Biochemist: One acidic residue stands out on this target, a MoaD/ThiS family protein from Actinomycetospora: an aspartate that the starting antibody meets with a basic side chain from each of its two chains. Here are the sequences, numbered sequentially along each chain.
Target: MSTPTPGHATVRYFGGAKTVAGTASEQVSLALGTTVEDLVATLTDTHGHALARVFAASSFLLDEVALHERTAVVHDGAFLDVLPPSAGG
Starting antibody, heavy and light variable domains: VH: EVQLVESGGGLVQPGGSLRLSCAASGFTSSDFDIHWVRQAPGKGLEWVASIDTLVDLTSYADSVKGRFTISADTSKNTAYLQMNSLRAEDTAVYYCARVTVDSYDEDGLYYFQKKIYWGQGTLVTVSS VL: DIQMTQSPSSLSASVGDRVTITCRASQSVLIVLAWYQQKPGKAPKLLIYSASTLQSGVPSRFSGSRSGTDFTLTISSLQPEDFATYYCQQRLVPPFTFGQGTKVEIK

Predicted structure:
Amino acid sequence: MSTPTPGHATVRYFGGAKTVAGTASEQVSLALGTTVEDLVATLTDTHGHALARVFAASSFLLDEVALHERTAVVHDGAFLDVLPPSAGG
Amino acid sequence: EVQLVESGGGLVQPGGSLRLSCAASGFTSSDFDIHWVRQAPGKGLEWVASIDTLVDLTSYADSVKGRFTISADTSKNTAYLQMNSLRAEDTAVYYCARVTVDSYDEDGLYYFQKKIYWGQGTLVTVSS
Amino acid sequence: DIQMTQSPSSLSASVGDRVTITCRASQSVLIVLAWYQQKPGKAPKLLIYSASTLQSGVPSRFSGSRSGTDFTLTISSLQPEDFATYYCQQRLVPPFTFGQGTKVEIK
């Protein structure tokens, strides 16, 4: 018999994402099966549309591995890094 | 202590206009995300419109597009709903709701929590 | 527009009962779903956001879950103060539509 186990992910904001989010990192509680797109959408609902614009322009690392698809499941203890584009063009 | 107060409701004839106000006090941020939600007597909740002043983004329910305009004066911490070409089906209690985020530390971990503050509502009656 | 279909429209239950209310979205809203409680003559109160995150100050007997586009609000042991109408709302894309509500009556 499984019991729902709350999990947590750490979202880390780099560069301009840190300024818009107002923090270098935050903890987010996870339900089983939460994907990166779920996480991005709930962070947008919580923080607002300025952060949504940052997410749209950013690349992501999940546990330091470049993310190809946002449908990837975020496991308990995962790190999601938000990397806005560099100024180098 | 934070507070939202709606005003501007009343009795109006079909085709008339009213302007609702949502005055905020006690909030620390000058930018805000305000929603108008209405409830016809004995009916459910209906989302009407929202404004996010940080990015100047407005949105409307289909039932009010072209007739209602949401706006804000951030210097007065006040949002407005201009309601034109009013119809009987617009009769409702109108609530404003302000979405905010708070942060906290727990055991060395940094969290955010969403909060929604609601006014007490203002009644709009559209009747001949 | 995304329609939110709540069921049941009303229910009666006794103190201590487990109560389950469901809400179905007409298309994916990811996890961006909120639950509200409203008592007569009062403004709504946020209970749950992001499908399962309990708002600060809300008793732990309230919980939310998601399976695809189906969302569930559960009250594990109904209390007299839980007599109210409950609404879901999708908050992913405007218009941010509500379900039609579920009235919970205490026997």
The aspartate is D45. What surrounds it?

Structural biologist: Heavy K114 and light R91 both form salt bridges with target D45. Heavy CDR-H3 also runs along target Q27, with heavy F112 against target T23, E26 and H47. CDR-H2 covers target H49, and light CDR-L1 lies on the helix carrying target D38 and A41. Nobody has measured binding here: the structures are modelled, and every ranking is a computed prediction too.

Biochemist: The first mutant is heavy L109I/light I31K, one change in CDR-H3 and one in CDR-L1. How does it compare with the starting antibody, our first reference?

Structural biologist: It ranks far worse, so the reference stands. Heavy L109 had rested on target Q27, and light I31 on target D38 and T42. The model finds no placement it trusts for the mutant, so new contacts can't be read. Lysine could in principle pair with D38, but it also gives up a compact greasy side chain, which may cost more. The two changes can't be separated.

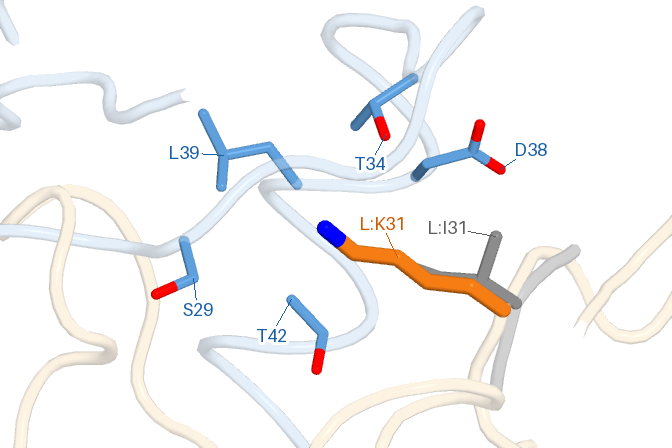
Light I31K, new side chain orange and old one gray, laid onto the earlier design's pose, with target residues including T34, D38 and T42 in blue. Throughout, dashed lines are the polar contacts of just the one model drawn; the discussion ignores those that don't recur across predictions.

Biochemist: Next, light I31T/S52R, in CDR-L1 and CDR-L2.

Structural biologist: This one is expected to reduce affinity severely, and the reference is unchanged. Light I31 had its contacts with target D38 and T42, while light S52 only grazed target A31. Again no reliable pose emerges. Threonine is smaller and more polar than isoleucine, and arginine is far bulkier than serine; either could be responsible.

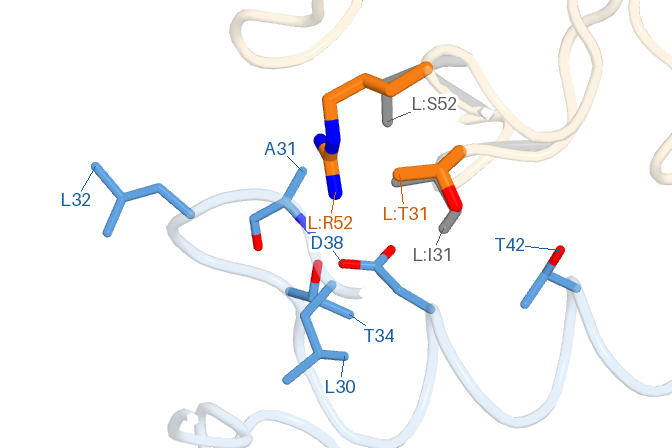
Light I31T and S52R, laid onto the earlier design's pose, with target residues including A31, T34, D38 and T42.

Biochemist: Now light I31L, a single change.

Structural biologist: The modelled interface improves, and light L31 enters the reference. Isoleucine touched target D38 and T42; leucine keeps both and adds target A31 and T34. Light L30 also gains target A41, although light S50 trades its hydrogen bond to T42 for simple contact. The likely reason is that leucine stays greasy while its different branching reaches more of the surface.

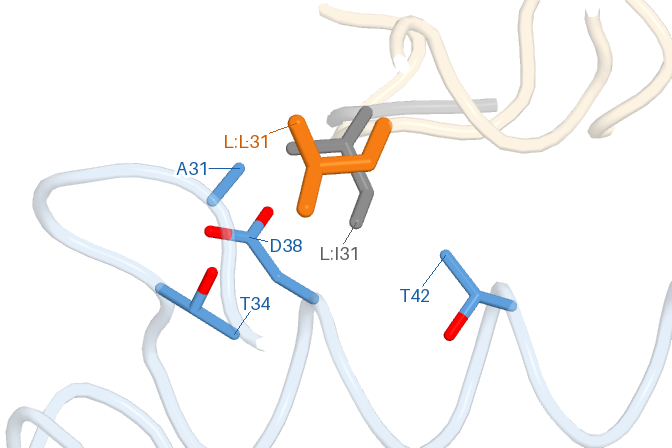
Light I31L with target A31, T34, D38 and T42.

Biochemist: Moving to the heavy chain, what about Y110S/F112Q, both in CDR-H3?

Structural biologist: The predicted effect is close to nil, so the reference stays put. Heavy S110 loses the tyrosine's contact with target T23 but keeps the backbone-to-backbone hydrogen bond with target Q27. Heavy Q112 also leaves T23, yet still meets target E26 and H47. Elsewhere, heavy D52 gains a hydrogen bond to the backbone of target H49, and heavy L54 and V101 pick up contacts, which may offset the losses.

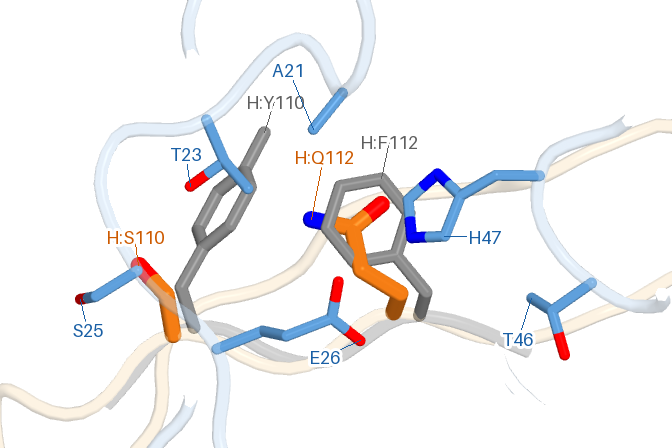
Heavy Y110S and F112Q with target residues including T23, E26 and H47.

Biochemist: Then heavy L109W/light V32R, pairing CDR-H3 with CDR-L1.

Structural biologist: It ranks far worse and is not carried forward. In the reference, heavy L109 sits on target Q27 and light V32 on target A41 and D45. The mutant gives no dependable pose. Arginine might look suited to D45, but both replacements are much larger than the originals, so crowding is a plausible cause. Which one matters more is unknown.

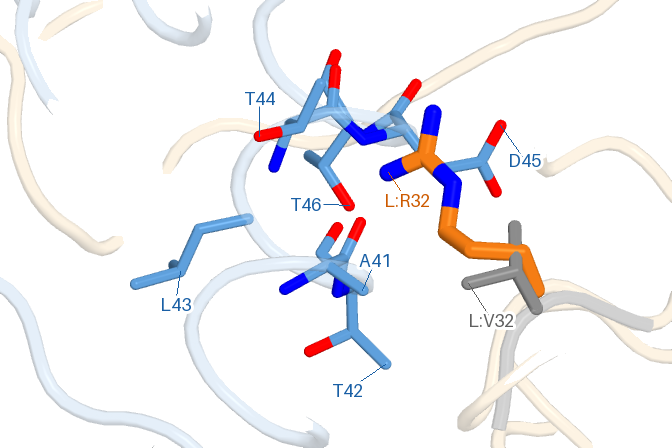
Light V32R, laid onto the earlier design's pose, with target residues including A41, D45 and T46.

Biochemist: Heavy L57V/light R91K touches CDR-H2 and CDR-L3.

Structural biologist: Expected affinity is about level with the reference, which we keep. Heavy V57 is shorter than leucine and makes only marginal contact with target H49 and R53. Light K91 no longer shows the salt bridge that R91 made with target D45, though it stays close by. Lysine does preserve the positive charge, which may be why so little changes.

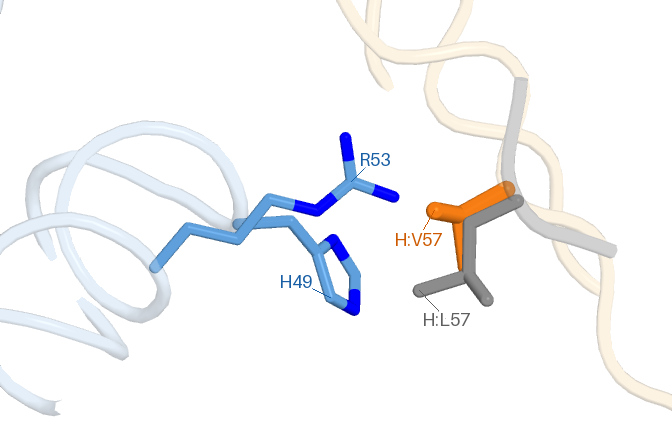
Heavy L57V with target H49 and R53.

Biochemist: Heavy L109F/light L31F puts an aromatic ring in each chain.

Structural biologist: This is expected to be a much weaker binder, so the reference holds. Heavy F109 still lies on target Q27, just as leucine did. Light F31 keeps target A31 and D38 but loses T34 and T42. That makes the light-chain change the likelier problem, perhaps because a flat ring fills this spot less well than leucine, but the pair doesn't prove it.

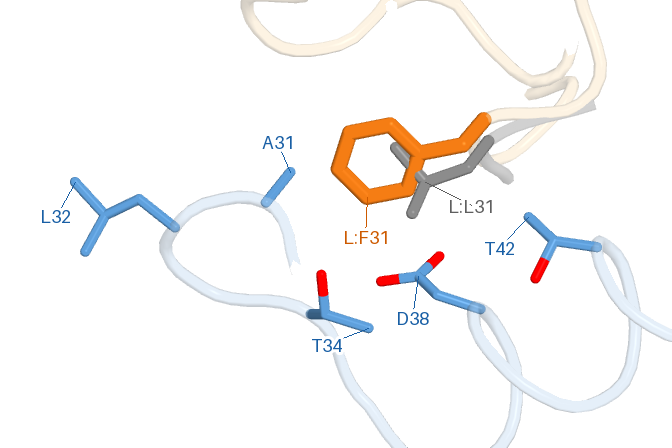
Light L31F with target residues including A31, T34, D38 and T42.

Biochemist: Heavy K114L/light F96Y removes one of the two basic residues facing target D45. The other change is in CDR-L3.

Structural biologist: The mutant ranks better, and both changes join the reference. Heavy K114 gives up its salt bridge with D45, and L114 rests on target T46 instead. Light R91 still holds D45, while heavy V101 and light Y49 now reach T46 as well. Light Y96 just skims target H49, where phenylalanine had no steady contact. One basic partner for D45 may be enough, leaving room for greasy contact beside it, though the two changes share the credit.

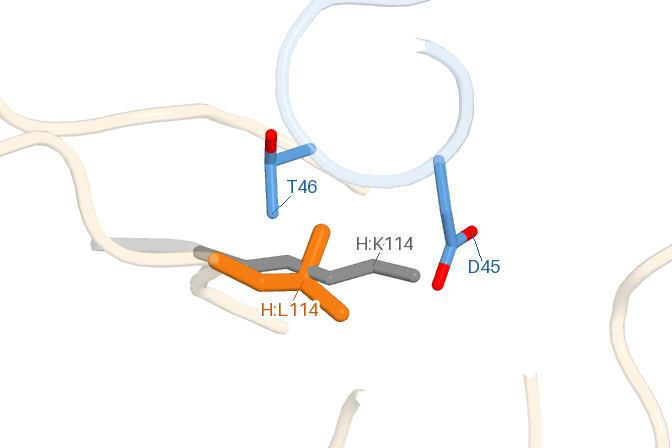
Heavy K114L with target D45 and T46.

Biochemist: Heavy V99N/L109F brings phenylalanine back at heavy 109, with light L31 left alone.

Structural biologist: The predicted effect is positive, and both changes are carried forward. Heavy F109 contacts target H8 as well as Q27, where leucine reached only Q27. Heavy Y110 adds a backbone hydrogen bond to Q27. Heavy 99 has no steady target contact before or after, so any part it plays would be indirect. The larger aromatic surface of F109 is a reasonable explanation, but not an isolated one.

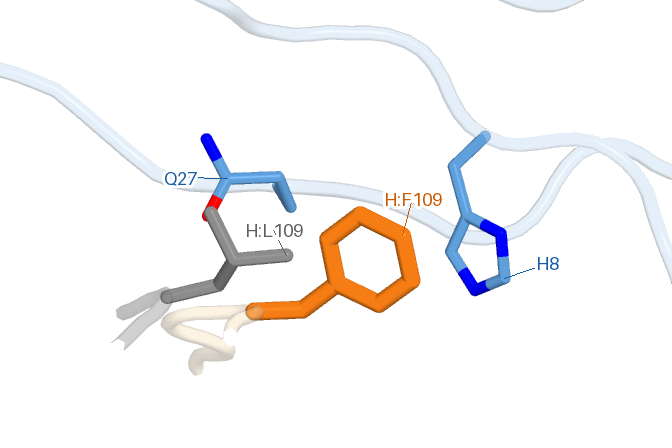
Heavy L109F with target H8 and Q27.

Biochemist: What of heavy F112Y/light L30P, in CDR-H3 and CDR-L1?

Structural biologist: It ranks far worse, and the reference is kept. Oddly, both new side chains meet the same target residues as the old: T23, E26 and H47 for heavy 112; E37, D38 and A41 for light 30. The losses are nearby, in heavy Y110's backbone hydrogen bond to target Q27 and light L31's contact with target A31. Proline stiffens a loop, which could disturb CDR-L1, but these contacts don't account for so large a drop.

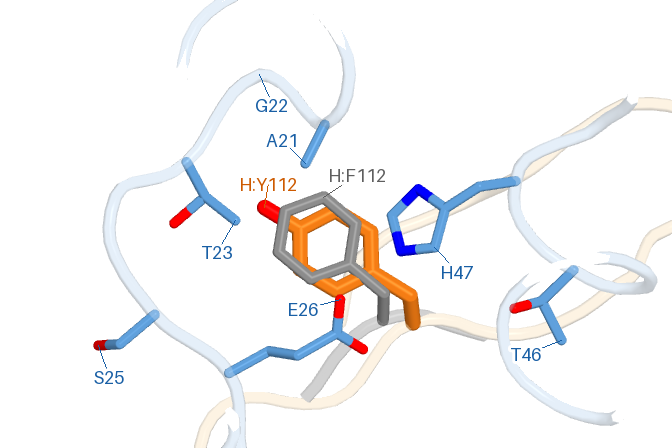
Heavy F112Y with target residues including T23, E26 and H47.

Biochemist: Light Y49E/Y96T replaces two light-chain tyrosines, one in the framework and one in CDR-L3.

Structural biologist: The modelled interface deteriorates badly, so neither change is kept. The tyrosines made only slight contact, Y49 with target T46 and Y96 with target H49, and their replacements make none. The whole pose shifts: heavy V55 loses its backbone hydrogen bond to target R53, light L30 leaves target D38 and light L31 leaves target A31. An acidic glutamate near target D45 may be unwelcome, since like charges repel, but threonine's share is unknown.

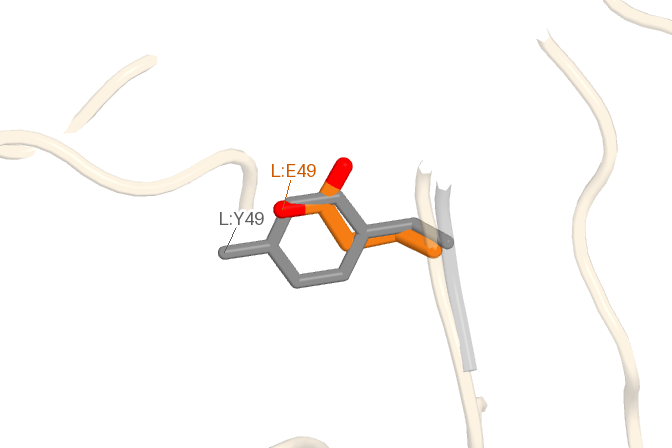
Light Y49E, with the old binder laid onto the new pose; no target residue is close enough to be drawn.

Biochemist: Light V32M is a single change in CDR-L1.

Structural biologist: It ranks worse, and valine stays. Methionine keeps target A41 and D45 and even adds T42, while light L31 gains T42 but loses target A31. Counting contacts would not predict this result. A longer, more flexible side chain may simply fit less neatly.

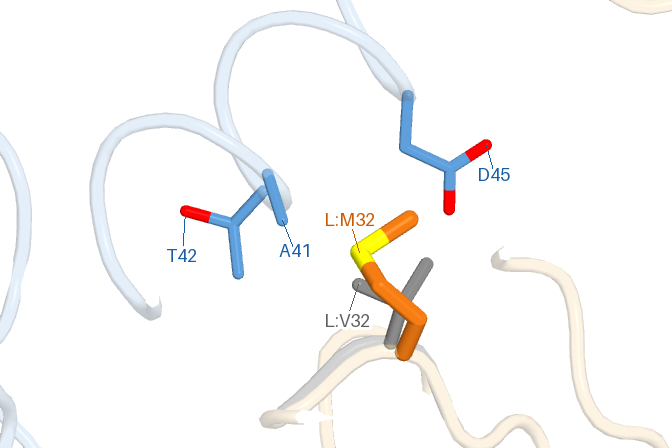
Light V32M with target A41, T42 and D45.

Biochemist: Heavy D52Y/light Y96G, then, in CDR-H2 and CDR-L3?

Structural biologist: It is expected to be a weaker binder than the reference, which remains in place. Heavy Y52 still lies against target H49 but loses the hydrogen bond D52 made to it. Heavy V55 and L57 also come away from H49, and light G96 has no side chain to offer. New hydrogen bonds from light S50 to target D45 don't make up for this. Losing the acidic group beside H49 is a plausible cause, not a proven one.

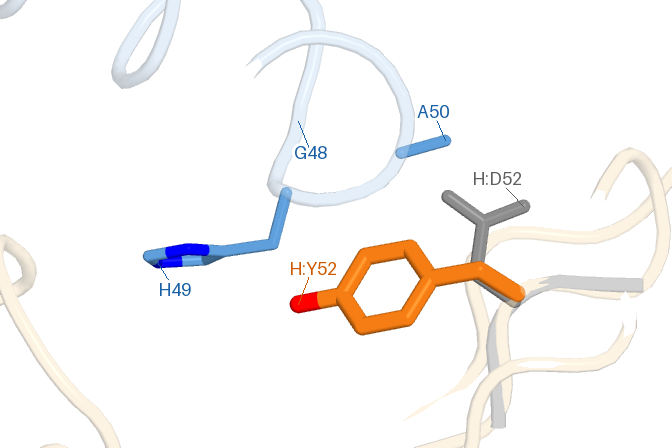
Heavy D52Y, with the old binder laid onto the new pose, and target G48, H49 and A50.

Biochemist: Heavy G108N is a lone change in CDR-H3.

Structural biologist: No real difference is predicted, so the reference keeps its glycine. Heavy G108 had no steady target contact, and N108 only brushes target Q27. So slight a contact probably adds little.

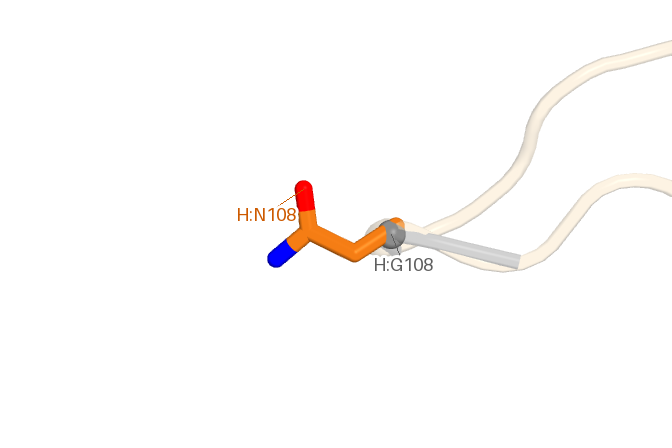
Heavy G108N; no target residue is close enough to be drawn.

Biochemist: And light R91N, a single change in CDR-L3?

Structural biologist: The predicted effect is strongly negative, and arginine stays. Light R91 holds target D45 through a salt bridge and close contact; with asparagine, the model settles on no trustworthy pose. Asparagine is shorter and carries no charge, so it can't replace that salt bridge.

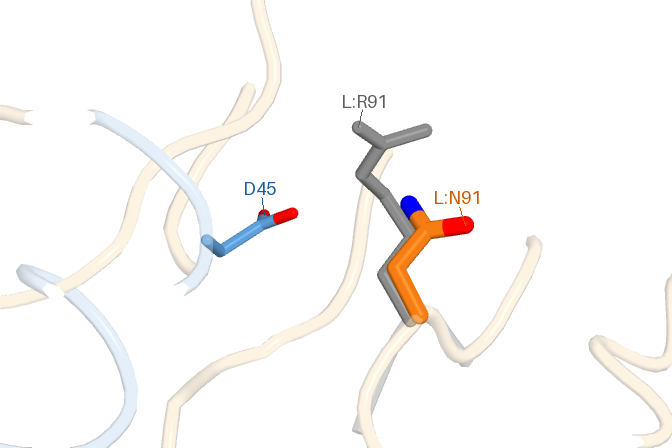
Light R91N, laid onto the earlier design's pose, with target D45.

Biochemist: Which antibody does that leave as the overall best?

Structural biologist: The heavy V99N/L109F mutant, which also carries light I31L, heavy K114L and light F96Y. It ranks far better than the starting antibody, and its modelled interface is confident.
Best design, heavy and light variable domains: VH: EVQLVESGGGLVQPGGSLRLSCAASGFTSSDFDIHWVRQAPGKGLEWVASIDTLVDLTSYADSVKGRFTISADTSKNTAYLQMNSLRAEDTAVYYCARNTVDSYDEDGFYYFQLKIYWGQGTLVTVSS VL: DIQMTQSPSSLSASVGDRVTITCRASQSVLLVLAWYQQKPGKAPKLLIYSASTLQSGVPSRFSGSRSGTDFTLTISSLQPEDFATYYCQQRLVPPYTFGQGTKVEIK

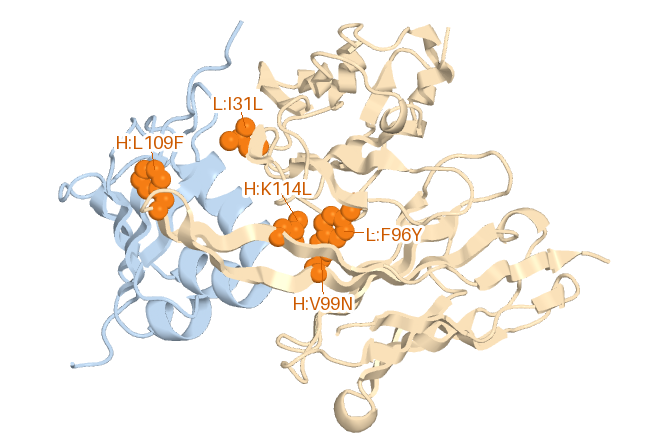
The whole final complex, target pale blue and binder pale orange, with side chains that differ from the start as orange spheres.

Biochemist: So what does this target want from a binder?

Structural biologist: The predictions favor a positive charge at light 91, facing target D45. Arginine is the safest choice: lysine came out level alongside heavy L57V, while neutral asparagine fell far behind. At light 31 they favor leucine, against target A31, T34 and D38. Lysine, threonine and phenylalanine there all appeared in much weaker mutants, though always with a second change. Light 32 is best left as compact valine; methionine alone was worse.

Biochemist: And on the heavy chain?

Structural biologist: Phenylalanine at 109 suits target H8 and Q27, provided light L31 is kept; its gain came with V99N, and its failure with light L31F. Leucine at 114 looks favorable beside target T46, though it arrived with light F96Y. Keeping D52 near target H49 seems prudent. Position 110 meets Q27 through its backbone, which fits the level result for Y110S/F112Q.

Biochemist: What should a designer avoid?

Structural biologist: Above all, leaving target D45 without a basic partner. With less certainty, avoid bulk or polarity in the light 31 and 32 patch, proline at light 30, and an acidic residue at light 49. And don't rely on contacts alone: light V32M kept its own and still ranked worse.